# Mutations in a helical minibinder against a Gnk2-homologous domain

The binder covers a β-sheet face and its bordering loops on the Gnk2-homologous domain of cysteine-rich receptor-like protein kinase 21 from Arabidopsis thaliana. The strands present mostly hydrophobic side chains, while the loops are more polar.

Target sequence: APTCIQRSDFFKANGPYDINLRAMLSSLPSRVKDNEGFYKTPFKPGPNIAHGLGMCSRGTTTQDCSDCITSVSHTLLHTCPNQAEAIDWSSGDSLCLVRYSNHLI

Starting binder sequence: SAIRRTMRRLARLRRRLDAEFNAYVAAGESASDADFVRRVQRLFAKMHKLEVRLERLQAIARANGLDPNGNN

In silico complex, binder last:
């Protein structure tokens, strides 16, 4: 189940963090599949940067990994609306993890 | 029931995943990505086995007209 980080900041819909978060999450499925099932965004200073981390279970096909990360990212945004930090794990046949934060991770 | 016991085991593994992630974040730049990946992959493998078992048990419950969540 999703964990919406209770102490996290809330961000404004369509604000700069929302835009950056959605762009980062959109890139994450291909980044994770292209990096052997693990990707952590590079550190970048800035008030609106969105840091992300994605991981797929060993043995997951590249397509299943990409689909899993996409699904978890969508679930996070829906379940933790406007929360600056959240994490979730998938359920079902493919296991993957997505974490995002406005703080260095 | 076997279903509820399996669900409890999965819940414990999910709490362990959360703990591994929190430790990884707390370590910051000292964190070992390789160690984190290894530990999470081990937990994923355990969870996969239990998820397969849970699906099998739930299918049996449905076939016998029982609650797939183990509530009889």
């Amino acid at each position: 189940a999703p964990t919406c980080i209770q102490r996290s900041d809330f961000f404004k819909a369509n604000g700069p963090y929302d835009i950056n978060l959605r762009a980062m999450l959109s890139s994450l499925p291909s980044r994770v599949k292209d990096n052997e099932g693990f990707y952590k965004t590079p550190f970048k200073p800035g008030p609106n940067i969105a840091h992300g981390l994605g991981m797929c279970s060993r043995g997951t096909t590249t397509q299943d990994c990409s689909d899993c990360i996409t699904s978890v990212s969508h679930t996070l945004l829906h379940t933790c609306p406007n929360q600056a930090e959240a994490i979730d794990w998938s359920s079902g046949d493919s296991l993957c993890l997505v974490r995002y934060s406005n703080h260095l991770i | 029931s076997a279903i509820r016991r399996t669900m409890r085991r999965l819940a414990r593994l999910r709490r362990r995943l959360d703990a591994e992630f929190n430790a990884y974040v707390a370590a910051g730049e000292s964190a070992s990505d390789a160690d984190f990946v290894r530990r999470v992959q081990r937990l994923f493998a355990k969870m996969h086995k239990l998820e397969v078992r849970l699906e099998r048990l739930q299918a049996i419950a449905r076939a016998n007209g029982l609650d797939p969540n183990g509530n009889n």

The 72-residue binder meets this surface with two helices. Each variant is compared with its parent, the best design up to that point. All structures and binding outcomes described here come from a predictive model, and none has been measured.

## 1. D18Q+D33T

Binder D18, in helix 1, grazes target W89, while D33, in helix 2, rests against target F38 and forms a salt bridge with target K40. The variant is predicted to bind more tightly and becomes the parent. In a shifted pose, Q18 brushes target A1 and W89, and T33 meets target I105. Binder F21 trades target R99 for D88 and W89. Neither mutation can be credited alone.

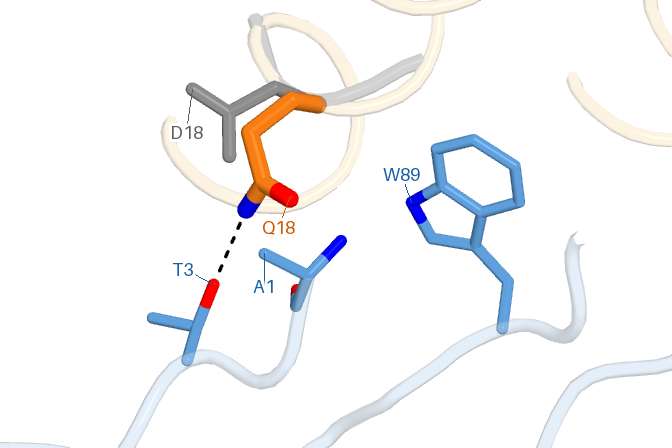
D18Q near target A1, T3 and W89, with the old binder laid onto the new pose (old side chain gray, new one orange, target residues blue). Dashes in these pictures mark polar contacts in a single prediction; the text follows the consensus of the predictions, so the two can differ.

## 2. N22D

Binder N22, in helix 1, has no stable contact with the target. The aspartate variant scores far below the parent, and the model cannot place it reliably. The added negative charge may be unfavorable, but the contacts do not explain the loss.

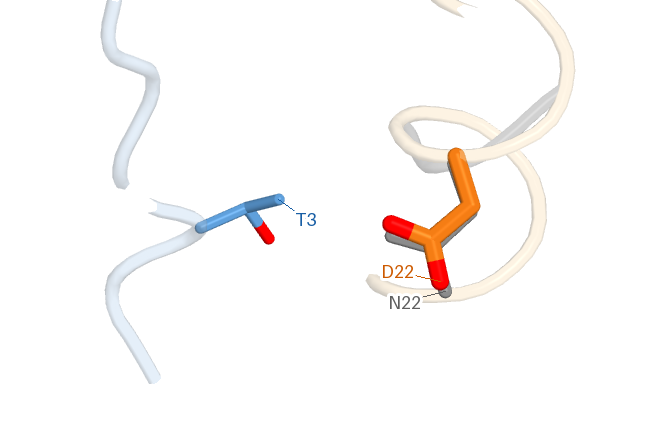
N22D near target T3, with the variant laid onto the parent's pose.

## 3. F36V

In the parent, F36 of helix 2 lies against target I87 and L97. With valine here, the design comes out behind in the prediction. V36 keeps no consistent contact, which suggests that it is too short to reach this hydrophobic patch.

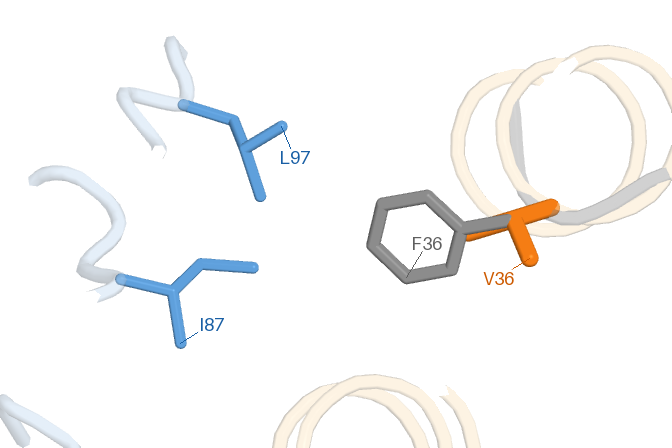
F36V beside target I87 and L97.

## 4. E51I

Binder E51, in helix 2, only brushes target D93 and L95. The variant is more likely to bind, by the model, and E51I is carried forward. I51 settles against both residues. It probably offers target L95 a better nonpolar partner and removes a repulsion with target D93, although binder E55 now sits near that same negative charge.

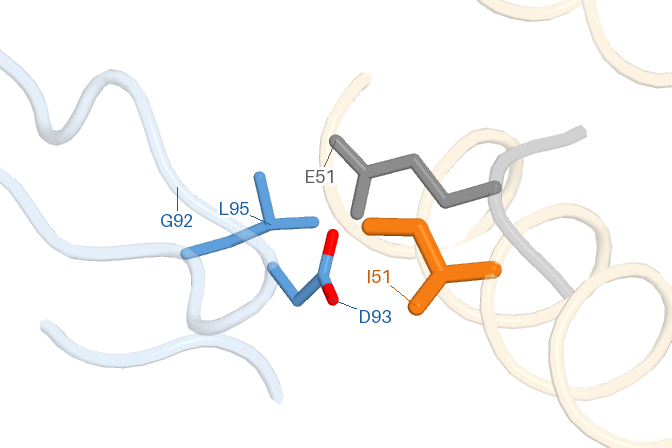
E51I beside target G92, D93 and L95.

## 5. V25D

Binder V25, in helix 1, contacts target T3 and hydrogen-bonds through its backbone to target R7. The variant is predicted to bind far more weakly. The pose shifts, and D25 forms a salt bridge with target R99 and touches target I105, while binder Q18 and F21 lose their hold on target W89. The new ion pair apparently cannot make up for the disrupted helix 1 contacts.

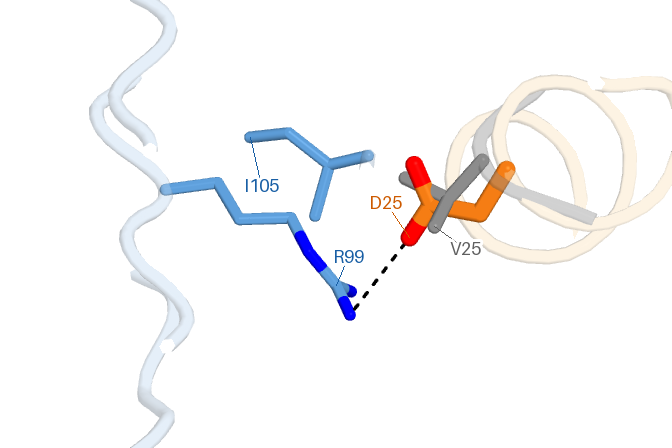
V25D with target R99 and I105, the old binder laid onto the new pose.

## 6. R14D

Binder R14, in helix 1, leans on target W89. Reversing its charge leaves the design far behind in the prediction, with no dependable pose. Aspartate is probably too short to cover the tryptophan ring and may also be repelled by target D93.

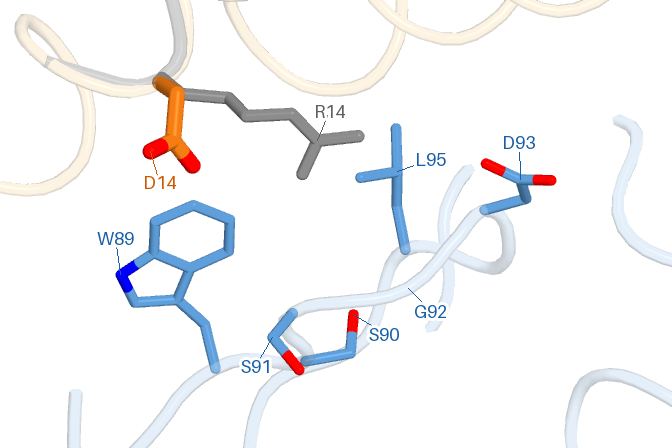
R14D laid onto the parent's pose, near target W89, the S90–D93 loop and L95.

## 7. Y24W

Binder Y24, in helix 1, sits against target I87 and R99 and hydrogen-bonds to the latter. The tryptophan variant scores below the parent. W24 keeps both neighbors and adds target L53, but the hydrogen bond disappears and binder F36 loses target I87. The tyrosine hydroxyl seems more useful here than a larger ring.

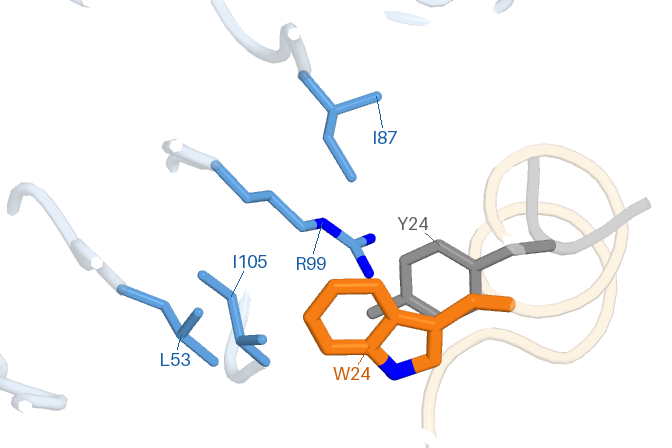
Y24W among target L53, I87, R99 and I105.

## 8. Q18F+V40W

Binder Q18 hydrogen-bonds to target W89 and the backbone of target A1, while V40, in helix 2, covers target M55 and L97. By the model, the double mutant is far less likely to bind. No reliable pose emerges. Phenylalanine cannot make glutamine's hydrogen bonds and tryptophan may crowd the sheet, but this variant does not separate the two effects.

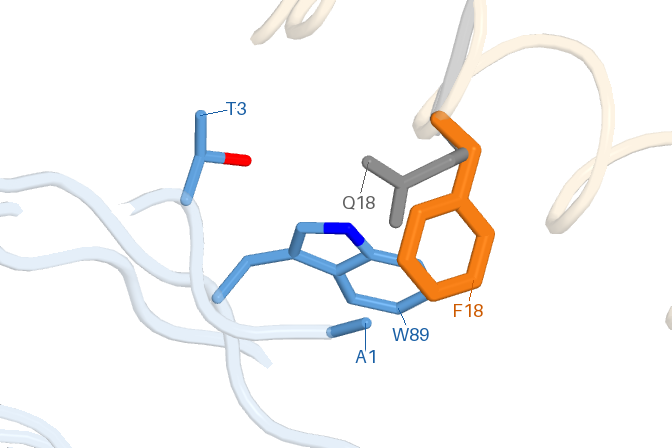
Q18F near target A1, T3 and W89, with the variant laid onto the parent's pose.

## 9. R14G

This mutation removes the side chain of binder R14, which lies against target W89. The variant scores far below the parent. G14 makes only a glancing contact with that ring. Since uncharged glycine is costly as well as aspartate, the loss of arginine's long side chain is the likely common cause.

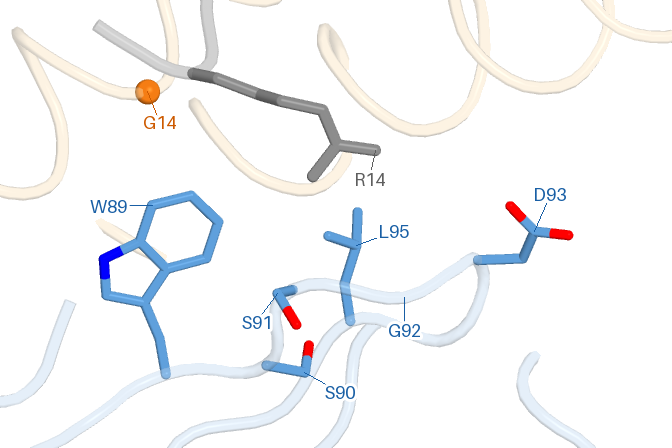
R14G near target W89, the S90–D93 loop and L95.

## 10. M47Y+H48M

In helix 2, binder M47 touches target L95 and binder H48 touches target G59. The variant is predicted to bind much more weakly. Y47 stays on target L95 and M48 moves to target S57, but binder I51 loses target D93 and L95, and binder F44 exchanges target L97 for C56. Either mutation, or both, may disturb how this stretch of helix sits.

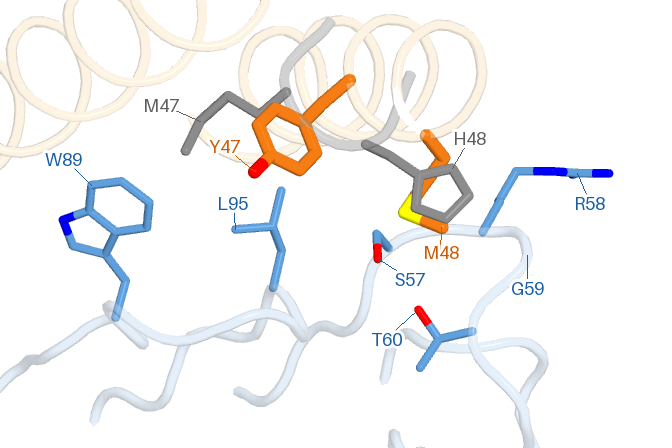
M47Y+H48M with target S57, R58, G59, T60, W89 and L95.

## 11. N69D

Binder N69 lies in a loop and makes no lasting target contact. The variant comes out about level in the prediction and is not kept. D69 also stays clear of the target, probably too far away for its charge to matter.

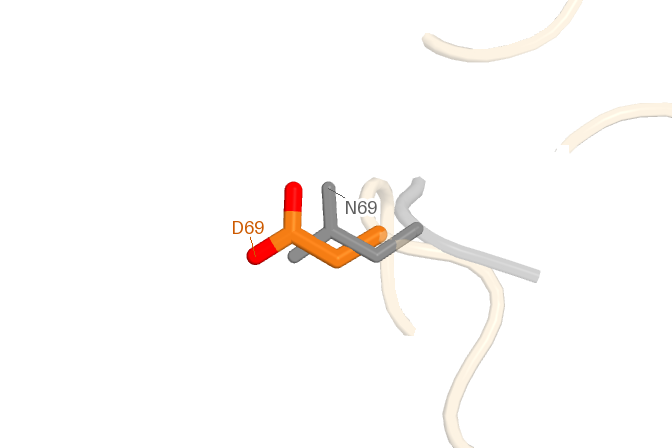
N69D, with no target residue close enough to be drawn.

## 12. Q18L

Leucine replaces binder Q18, the hydrogen-bond partner of target A1 and W89. The design falls far behind the parent in the prediction. The pose shifts, leaving L18 just grazing target I87, and binder F21 moves from target D88 and W89 to L53 and R99. Leucine is close to glutamine in size, so the polar amide probably helps hold helix 1 in place.

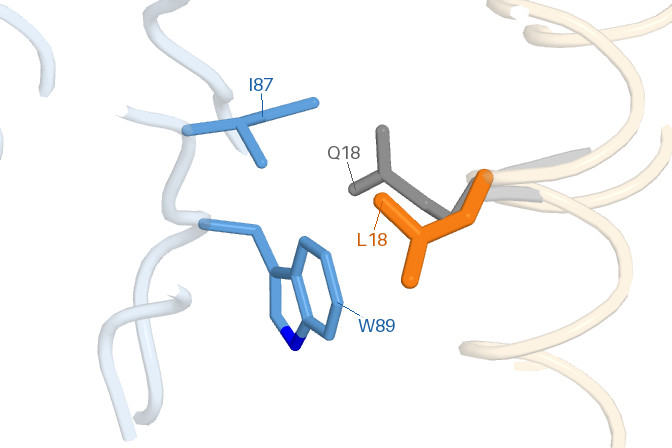
Q18L with target I87 and W89, the old binder laid onto the new pose.

## 13. F21V

Binder F21, in helix 1, spreads across target I87, D88, W89 and L97. The valine variant is predicted to bind far more tightly and becomes the parent. V21 retains only target I87, but binder R14 gains a hydrogen bond to the backbone of target S91, and binder M47 reaches target W89. Binder F44 exchanges target M55 and L97 for C56. Despite its broad contacts, the bulky ring at position 21 may have kept other residues from settling around target W89.

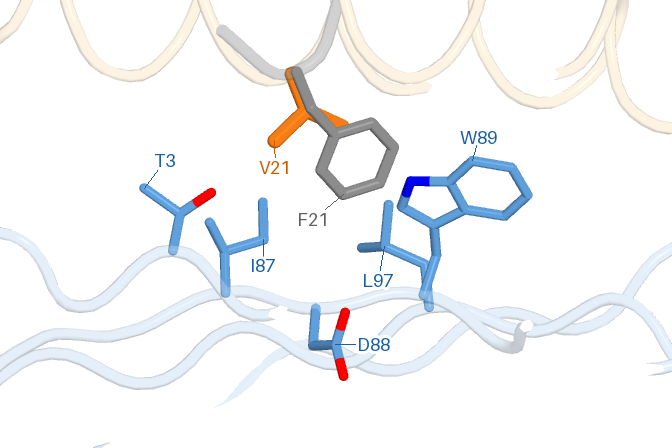
F21V among target T3, I87, D88, W89 and L97.

## 14. Q41Y

Binder Q41, in helix 2, rests on target M55. The variant scores about the same as the parent, which is retained. Y41 keeps that contact, reaches target R58 and hydrogen-bonds to the backbone of target G37. Binder H48 loses target G59, which may offset these additions.

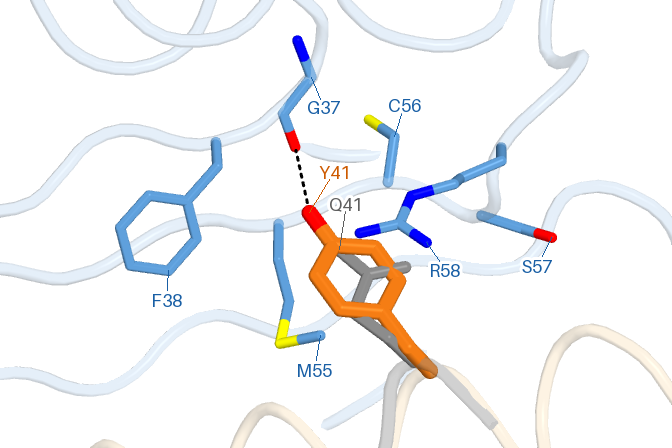
Q41Y near target G37, F38 and M55–R58.

## 15. R39Q

Binder R39, in helix 2, has no regular partner on the target. By the model, the variant is about as likely to bind as the parent, and it is not carried forward. Q39 also makes no stable contact, and the new interactions of binder F44 with target S57 and L97 bring no evident benefit.

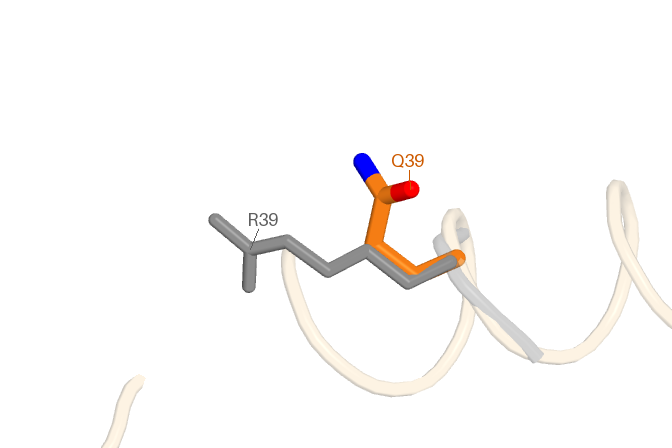
R39Q, with no target residue near enough to be shown.

## 16. L17Y+V25A

In helix 1, binder L17 contacts target W89, while V25 lies against target T3 and I5 and makes a backbone hydrogen bond to target R7. The variant scores far below the parent. Y17 keeps target W89 and adds L97, but A25 only skims its neighbors. Binder V40 loses target L97, and binder M47 loses target W89. Tyrosine may displace these helix 2 residues and alanine may leave a gap, though neither effect is isolated.

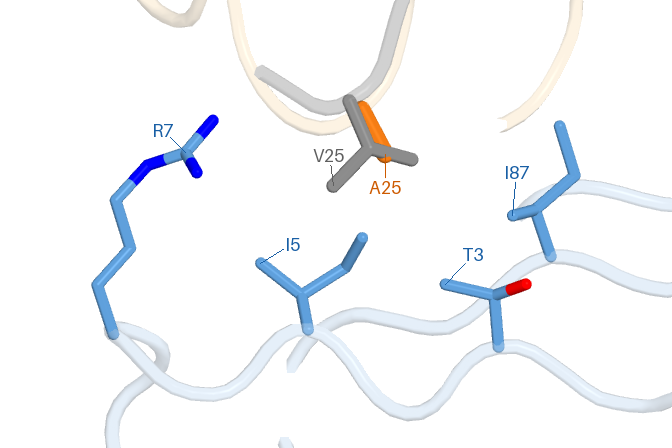
V25A near target T3, I5, R7 and I87.

## The best design and what the target favors

The best design carries D18Q+F21V+D33T+E51I. It is predicted to bind far more tightly than the starting binder, and its interface is modelled with confidence.

Final binder sequence: SAIRRTMRRLARLRRRLQAEVNAYVAAGESASTADFVRRVQRLFAKMHKLIVRLERLQAIARANGLDPNGNN

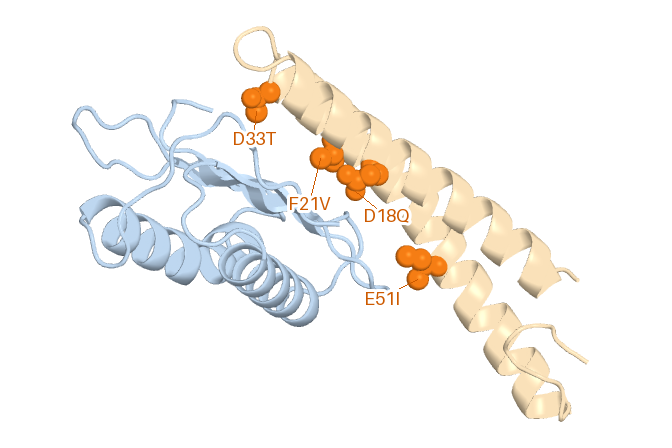
The final complex, with the target pale blue, the binder pale orange and the side chains that differ from the start as orange spheres.

The predictions favor a binder that surrounds target W89 and covers the neighboring sheet with nonpolar side chains of suitable size. On binder helix 1, they favor a long arginine at 14, a hydrogen-bonding glutamine at 18, compact valines at 21 and 25, and a tyrosine at 24 that bonds to target R99. On helix 2, they favor the reach of phenylalanine at 36 and isoleucine over glutamate at 51, beside target D93 and L95. Binder L17, V37, V40, F44 and M47 complete the hydrophobic face, although none is varied alone.

The predictions disfavor aspartate at binder positions 14, 22 and 25, glycine at 14, nonpolar residues at 18, and extra bulk at 21 or 24. The substitutions tried at 39, 41 and 69 make little difference. On this surface, a side chain that lets its neighbors fit appears more valuable than one that simply touches more of the target.